Interviewer: A phenylalanine sits in a loop of our target, a NUDIX hydrolase from Planctomycetota, whose sequence here may be a single domain: MPDLWANTRVIGLIQRFDNAYLVCRAAGDPTVPWTFPTGETAPGESCEAAMRRCGESLLGMRLEIDVGQPPIAAVLEGRPMTLRYFFCGVLGERPPQPPRVEHRWVRKDELLTLPVDPLHADVIRWLAQQPL

The binder is a nanobody, numbered sequentially rather than by an antibody scheme, and it starts as: EVQLQESGGGLVQAGGSLRLSCAASGRTSSIFRMGWFRQAPGKEREFVAEISGRDGSAYYADSVKGRFTISRDNAKNTVYLQMNSLKPEDTAVYYCAAKVRGRGFVFYWGQGTQVTVSS

Co-folded model of the target and the binder:
């Protein structure tokens, strides 16, 4: 049987063509660190489907999933979890529904200095080291 | 792997229109997105427009929104930039670019085509 990916945290590395990345946070609280858009898989849901659903529900954006990174074992709030990062692009005109979170586009080199959730420290360093 | 050839640049009066073309060849089935950047003399290259290879969804820089339209012809592996209501500040070398699936970071660039808008 294939791995069902239940209890997987999917995380969107949503790229603009100029290599800016979308970061988000709960609206109205500037003390909350920025994070990448994220959600958990539902039973029977593929990671790619969960990533698309998270893009739509959090941001009101339809996502095109490019490539999933290898899964990473993690412990979040005392629970073992699998993390999967996905490179994504935004499809088309924005959906009619508004975003549920504050978001901004941040260039790759600015991610190192932005107050971002420490969960993403390794991936941010890795992104900064890539040639483009 | 992917080669890009721009055409359609030239000299045009302010308020005029111009249509750029970018023909893709090589491993074109791997293209995730195509787009246009531009670079004016003494300035950094800036994003203009992009289009998804999958469904034709488009995104524009604010400075061109409403005036420029990106489109594609999948049968010809060609992307177009229709530029209307041109202004002197649109003067630049326009570069076609492609992002390839499975890479996340790799751009392929055309050689550029000059657009000059006279006042």
């Amino acid at each position: 049987m294939p791995d069902l990916w239940a209890n997987t945290r999917v995380i969107g590395l949503i790229q603009r063509f100029d290599n800016a990345y979308l970061v988000c946070r709960a609206a109205g609280d500037p003390t909350v660190p920025w994070t990448f858009p994220t959600g958990e898989t539902a039973p029977g849901e593929s990671c790619e489907a969960a990533m698309r659903r998270c893009g739509e529900s959090l941001l009101g954006m339809r996502l095109e999933i490019d490539v999933g990174q290898p899964p990473i074992a993690a412990v979040l709030e005392g629970r073992p979890m699998t993390l999967r990062y996905f490179f994504c692009g935004v499809l088309g005109e924005r959906p009619p529904q508004p975003p549920r979170v504050e978001h901004r586009w941040v260039r790759k080199d600015e991610l190192l200095t932005l107050p971002v959730d420490p969960l993403h420290a390794d991936v941010i360093r890795w992104l900064a080291q890539q040639p483009l | 792997e992917v080669q890009l050839q721009e055409s359609g640049g030239g000299l045009v009066q302010a308020g005029g229109s111009l249509r750029l073309s970018c023909a893709a060849s090589g491993r074109t089935s791997s293209i995730f997105r195509m787009g246009w950047f531009r670079q004016a003399p003494g300035k950094e290259r800036e994003f203009v427009a992009e289009i998804s290879g999958r469904d034709g969804s488009a995104y524009y820089a604010d400075s061109v929104k409403g005036r420029f339209t990106i489109s594609r012809d999948n049968a010809k592996n060609t992307v177009y930039l229709q530029m209307n209501s041109l202004k002197p500040e649109d003067t630049a070398v326009y570069y076609c670019a492609a992002k390839v699936r499975g890479r996340g970071f790799v751009f392929y660039w055309g050689q550029g085509t000059q657009v000059t808008v006279s006042s």

What is our evidence?

Designer: Every structure and every effect on binding is computed, and nothing is measured. Each variant is compared with the best so far, the working design.

Interviewer: The starting nanobody has no reliable placement on the target, so its residues have no known contacts. With Met34→Glu in CDR1, would it be predicted to hold more firmly?

Designer: No, about as firmly as before. The placement stays uncertain, and Met34 remains.

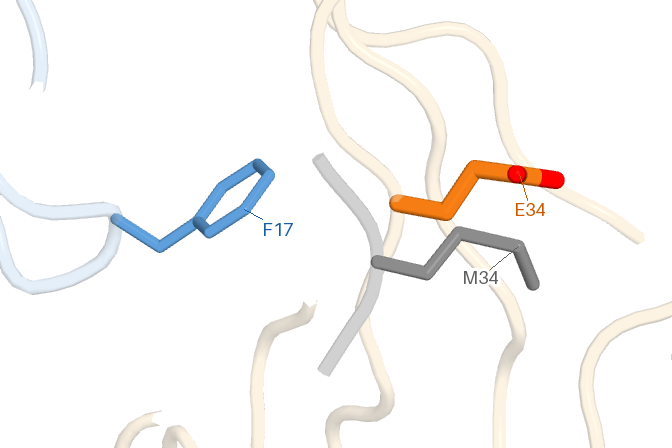
Met34→Glu near the target's Phe17, with the old side chain gray, the new one orange and target residues blue. In every panel, a dashed line is a polar contact in that particular model; the description keeps to bonds found in a majority of the models.

Interviewer: Is Arg33→Gln/Arg101→Tyr, in CDR1 and CDR3, worth pursuing?

Designer: No, it is predicted to bind worse. It removes positive charge from both loops, but without a settled pose, contacts cannot explain the loss.

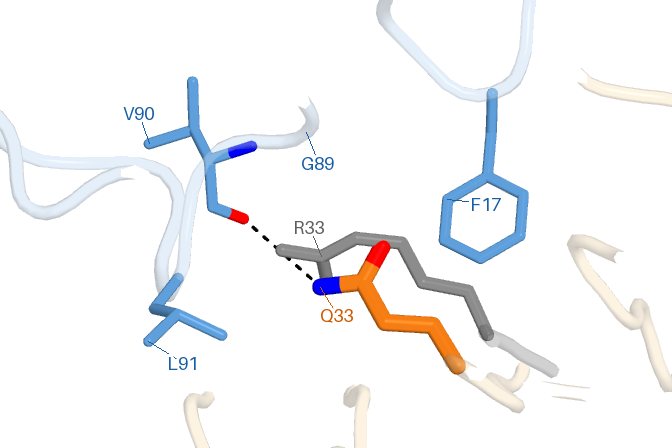
Arg33→Gln with the target's Phe17, Gly89, Val90 and Leu91.

Interviewer: Rate Glu50→Lys, a charge reversal in CDR2, as positive, negative or null for predicted affinity.

Designer: Negative, most likely. Neither version docks convincingly, so the reason is unclear.

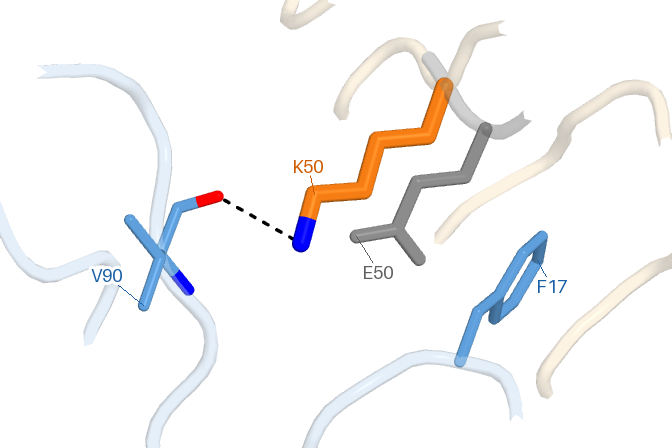
Glu50→Lys with the target's Phe17 and Val90.

Interviewer: Is Ala97→Ser, at the base of CDR3, expected to keep, gain or lose binding?

Designer: Likely to keep it. The added hydroxyl brings no clear pose, and Ala97 stays.

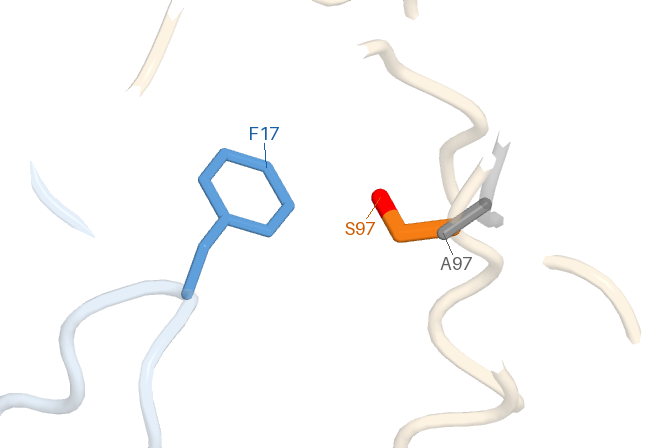
Ala97→Ser with the target's Phe17.

Interviewer: Does Ser52→Lys in CDR2 reduce the hold?

Designer: No, the predicted hold is about the same. The binder is still unplaced and keeps Ser52.

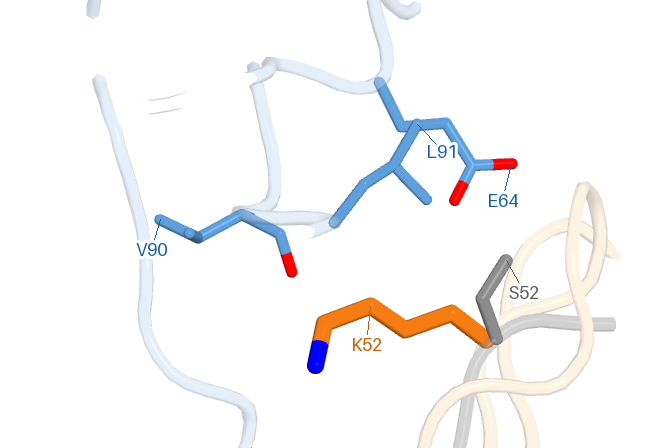
Ser52→Lys with the target's Glu64, Val90 and Leu91.

Interviewer: Would Phe32→Leu, removing a ring from CDR1, give a firmer grip?

Designer: No, the modelled grip is much as before, and Phe32 stays. A tie between uncertain poses says little about what a position tolerates.

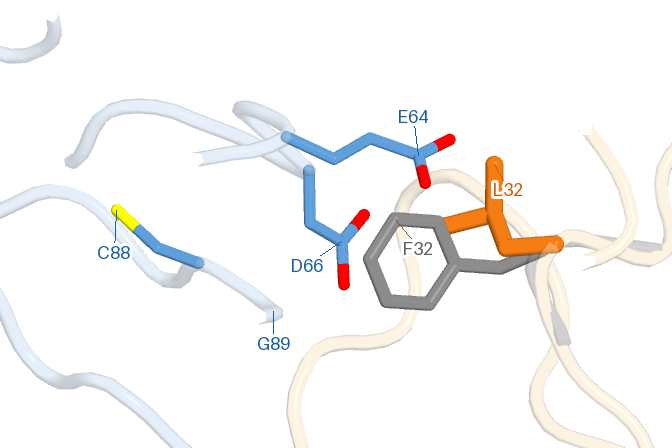
Phe32→Leu with the target's Glu64, Asp66, Cys88 and Gly89.

Interviewer: Is Arg33→Thr/Phe107→Ala, shrinking side chains in CDR1 and CDR3, worth pursuing?

Designer: Yes, it is predicted to bind better and becomes the working design. A credible pose appears, with Thr33 against the target's Phe17 and Ala107 making no lasting contact. Removing bulk may let the loops settle, but neither replacement can be credited alone.

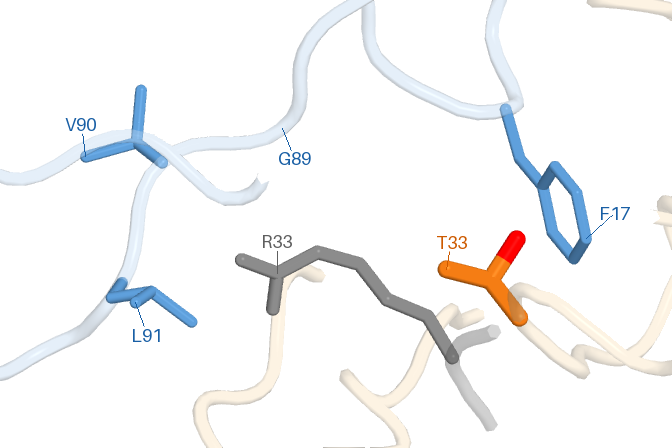
Arg33→Thr with the target's Phe17, Gly89, Val90 and Leu91.

Interviewer: In CDR3, Phe105 rests against the target's Phe87, Trp126, Leu127 and Gln130. How do you rate Phe105→Tyr for predicted affinity?

Designer: Positive, most likely, and it is carried forward. Tyr105 lies instead against the target's Gln130 and Pro131. A ring with a polar tip may suit this edge of the site, though no new hydrogen bond accounts for the gain.

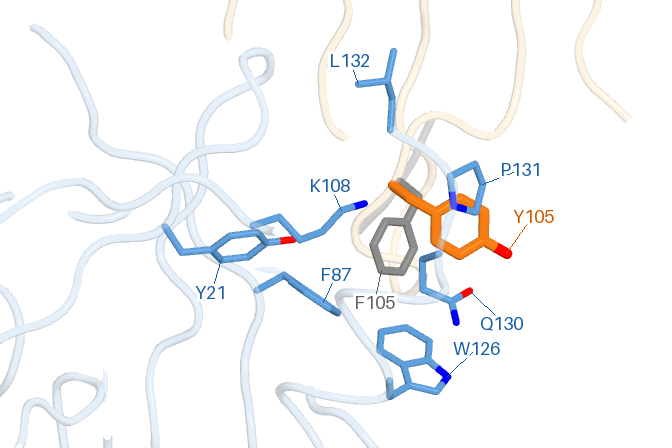
Phe105→Tyr with the target's Phe87, Trp126, Gln130, Pro131 and Leu132.

Interviewer: Gly35 in CDR1 grazes the target's Phe17, and the backbone of Gly102 in CDR3 hydrogen-bonds to the target's Asp66 and Gln69. What is expected of Gly35→Ala/Gly102→Tyr?

Designer: It is likely to lose a great deal of binding, and the pose becomes unreliable. Glycine fits tight spaces and allows unusual backbone angles, so a side chain at either position could be responsible.

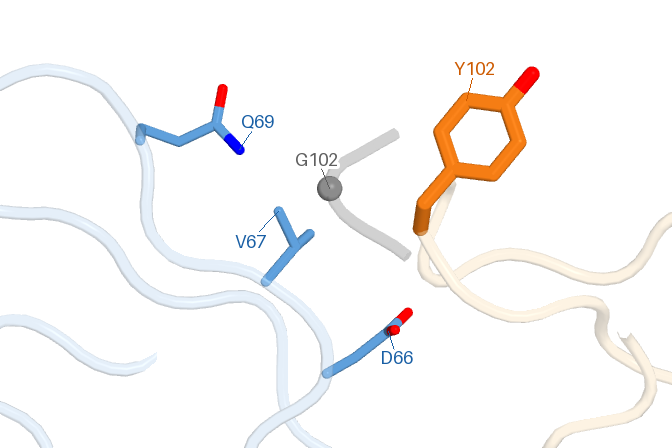
Gly102→Tyr with the target's Asp66, Val67 and Gln69.

Interviewer: Ala97 only brushes the target's Phe17. Does Ala97→Leu reduce the hold?

Designer: Yes, the predicted hold is sharply reduced, with no dependable pose. Serine, close to alanine in size, made little difference earlier, albeit in an unplaced binder. Leucine probably crowds the space that Phe17 needs.

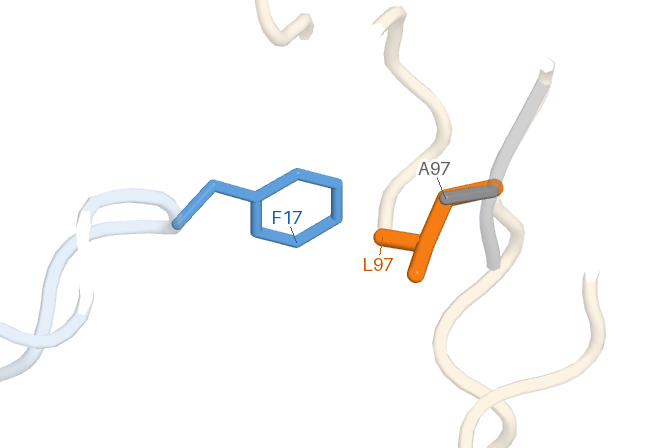
Ala97→Leu, laid onto the earlier design's pose, with the target's Phe17.

Interviewer: Thr33 touches the target's Phe17, while Arg103 in CDR3 skims the target's Asp66, Phe87 and Trp126. Would Thr33→Arg/Arg103→Leu hold more firmly?

Designer: Yes, far more firmly in the prediction, making it the working design. The restored Arg33 lies against the target's Phe17 and Gly89, forms a salt bridge with Glu64 and hydrogen-bonds to the Val90 backbone. Leu103 skims the same neighbours as before, and the binder's Val106 now meets Phe17. Arginine's long stem and charged tip seem well matched to a ring beside an acid, although Leu103 may share the credit.

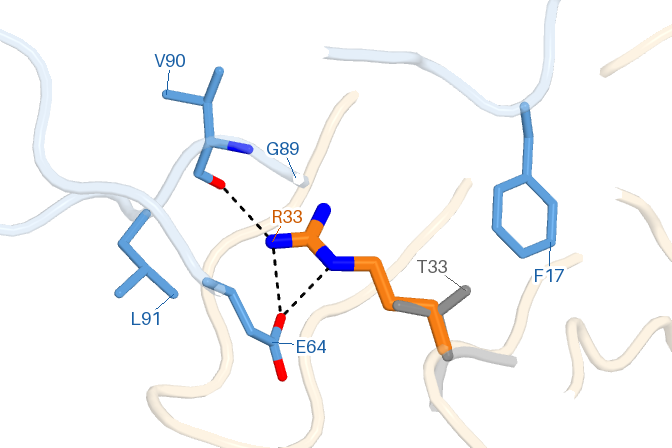
Thr33→Arg with the target's Phe17, Glu64, Gly89, Val90 and Leu91.

Interviewer: Phe32 covers the target's Glu64, Ile65 and Asp66, and Ala107 has no steady partner. Is Phe32→Trp/Ala107→Gly worth pursuing?

Designer: No, it is predicted to bind worse. Trp32 keeps those contacts and reaches the target's Cys88, while Gly107 stays out of contact. But the binder's Lys99 no longer nestles against Gln15, nor Val106 against Phe17. A larger ring or a more flexible backbone may shift CDR3.

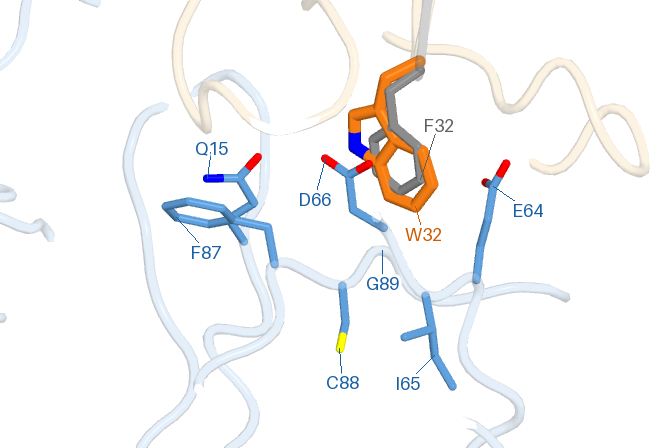
Phe32→Trp with the target's Glu64, Ile65, Asp66 and Cys88.

Interviewer: Arg54 in CDR2 leans on the target's Glu64 and Leu91, near the target's similarly charged Arg52. With Phe32 as just described, rate Phe32→Ile/Arg54→Tyr for predicted affinity.

Designer: Strongly negative, most likely. Tyr54 keeps the packing without the repulsion, but Ile32 reaches only Asp66. The binder's Ala97 moves against Phe17, yet Arg33 leaves Gly89, and the hydrogen bonds from Lys99 to Gln15 and from Gly102 to Gln69 disappear. Losing the flat ring may unsettle the interface, though Tyr54 could contribute.

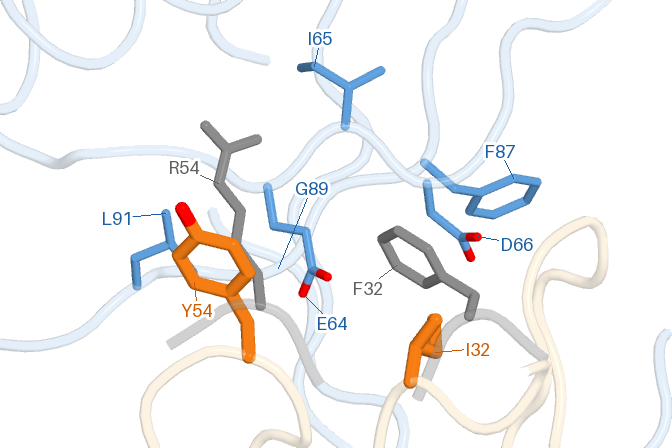
Arg54→Tyr/Phe32→Ile with the target's Glu64, Ile65, Asp66 and Leu91.

Interviewer: Glu50 lies along the target's Arg16 and Phe17, hydrogen-bonding to the Phe17 backbone. Is Phe32→Asn/Glu50→Leu expected to keep, gain or lose binding?

Designer: Likely to lose it heavily, along with any trustworthy pose. Leucine's side chain cannot make that hydrogen bond, and asparagine offers less surface than phenylalanine. Either might explain it.

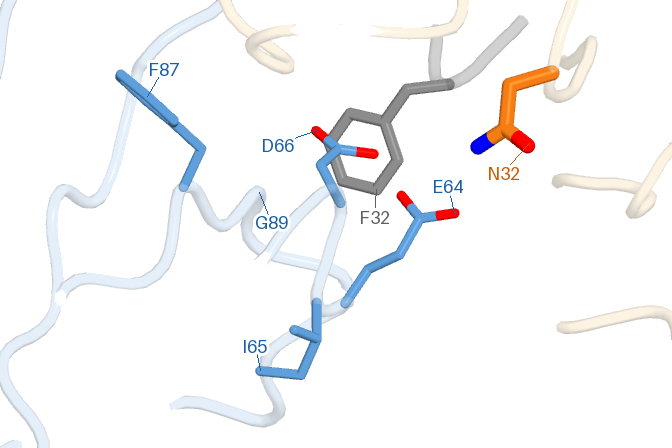
Phe32→Asn with the target's Glu64, Ile65, Asp66 and Phe87.

Interviewer: Gly102 bonds through its backbone to the target's Asp66 and Gln69, and Leu103 lightly contacts Asp66, Phe87 and Trp126. Does Gly102→Lys/Leu103→Phe reduce the hold?

Designer: Yes, the predicted hold is greatly reduced, and the placement is uncertain. Both variants that replace Gly102 lose the pose, suggesting that this turn needs glycine, but each includes another replacement.

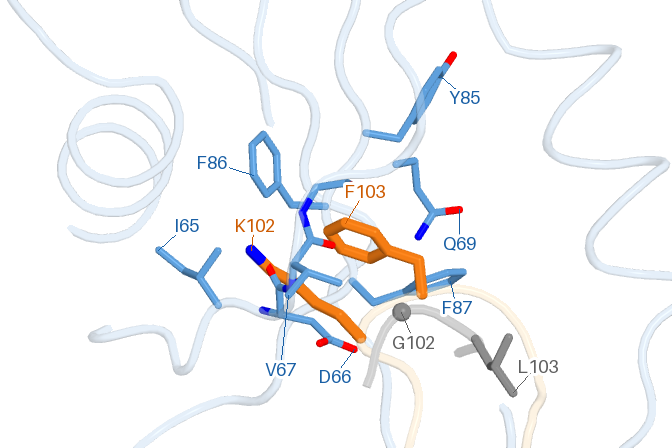
Leu103→Phe/Gly102→Lys, laid onto the earlier design's pose, with the target's Asp66, Gln69 and Phe87.

Interviewer: Arg33 has its salt bridge to the target's Glu64 and its contacts with Phe17, Gly89 and Val90. Ser57 in CDR2 touches the target's Leu91 and bonds to the Gly92 backbone. Would Arg33→Gly/Ser57→Arg hold more firmly?

Designer: No, far less firmly in the model. Gly33 retains just a glancing contact with Phe17. Arg57 lies against Leu91 and Gly92 without the hydrogen bond, close to the target's positive Arg62. The binder's Tyr59 also loses its bond to Arg16. Lost polar contacts and added repulsion probably outweigh new packing by the binder's Phe37 against Asp18 and Ala97 against Phe17.

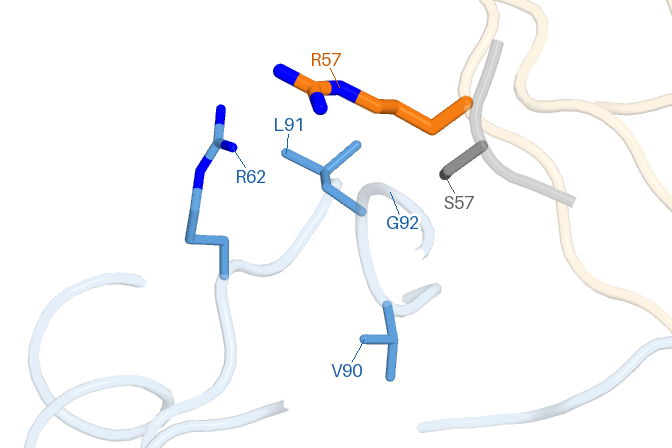
Ser57→Arg with the target's Arg62, Val90, Leu91 and Gly92.

Interviewer: The binder's Ser52 hydrogen-bonds to the target's Glu64. Is Ser52→Asp worth pursuing?

Designer: No, it is predicted to bind much worse, with no stable placement. Aspartate would put a negative charge beside Glu64 in place of a hydrogen-bond donor, a plausible cause. Lysine, roughly neutral in the unplaced binder, would not bring that repulsion.

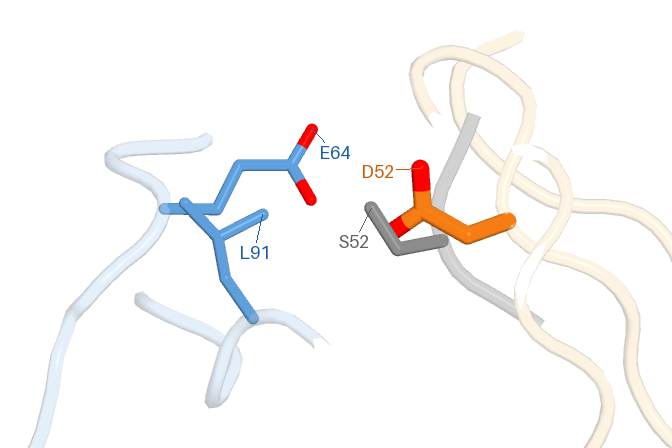
Ser52→Asp with the target's Glu64 and Leu91.

Interviewer: Asp55 in CDR2 touches the target's Leu91 and bonds to the Gly92 backbone, near the similarly charged Glu93. The backbone of Gly104 in CDR3 bonds to the target's Gln15. Rate Asp55→Gly/Gly104→Lys for predicted affinity.

Designer: Strongly negative, most likely. Lys104 keeps the backbone bond and reaches the target's Phe87 and Trp126, while the binder's Lys99 gains a salt bridge with Asp66. However, Gly55 loses steady contact, Ser52 lets go of Glu64, and Arg54 moves away from the target's Leu91 and Arg52. CDR2 seems to loosen despite the relieved repulsions, though the two replacements cannot be separated.

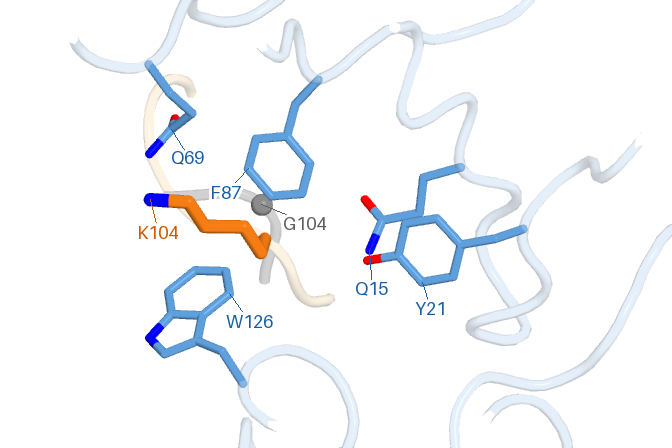
Gly104→Lys with the target's Gln15, Phe87 and Trp126.

Interviewer: Which design is best overall?

Designer: The one carrying Arg103→Leu/Phe105→Tyr/Phe107→Ala, with Arg33 back as it began. It has a confidently modelled interface and is predicted to bind far better than the start: EVQLQESGGGLVQAGGSLRLSCAASGRTSSIFRMGWFRQAPGKEREFVAEISGRDGSAYYADSVKGRFTISRDNAKNTVYLQMNSLKPEDTAVYYCAAKVRGLGYVAYWGQGTQVTVSS

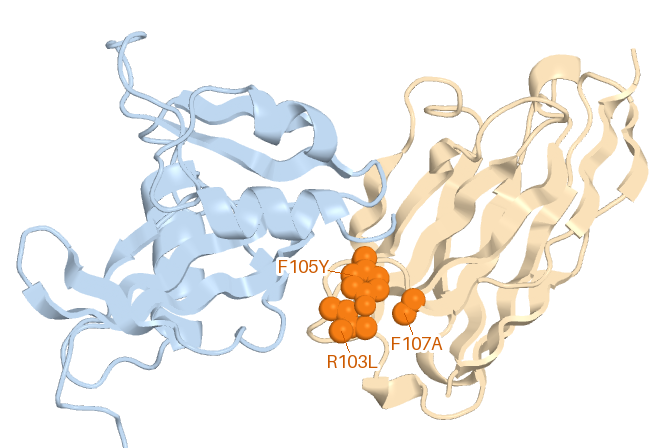
The final complex, with the target pale blue, the binder pale orange and side chains that differ from the start as orange spheres.

Interviewer: What does this target want from a binder?

Designer: The predictions favor enclosing its Phe17, here with the binder's Arg33, Phe37, Phe47, Glu50, Lys99 and Val106, while keeping position 97 small. Its Glu64 suits a positive partner at binder position 33 and a hydroxyl at 52, with Phe32 covering the adjoining strand. Its backbone at Phe17 and Gly92 offers hydrogen bonds to Glu50, Asp55 and Ser57.

In CDR3, they favor glycines at 102 and 104, whose backbones meet the target's Asp66, Gln69 and Gln15, and tyrosine at 105 against its Gln130 and Pro131. Leu103 and Ala107 accompany gains, though neither is tested alone. The target's Leu132 meets the binder's Phe37, Val106 and Trp109.

The clearest things to avoid are bulk at 97 and an acid at 52. Paired replacements also argue against altering Phe32, enlarging Gly102 or stripping CDR2 of its hydrogen bonds, even when new contacts appear elsewhere.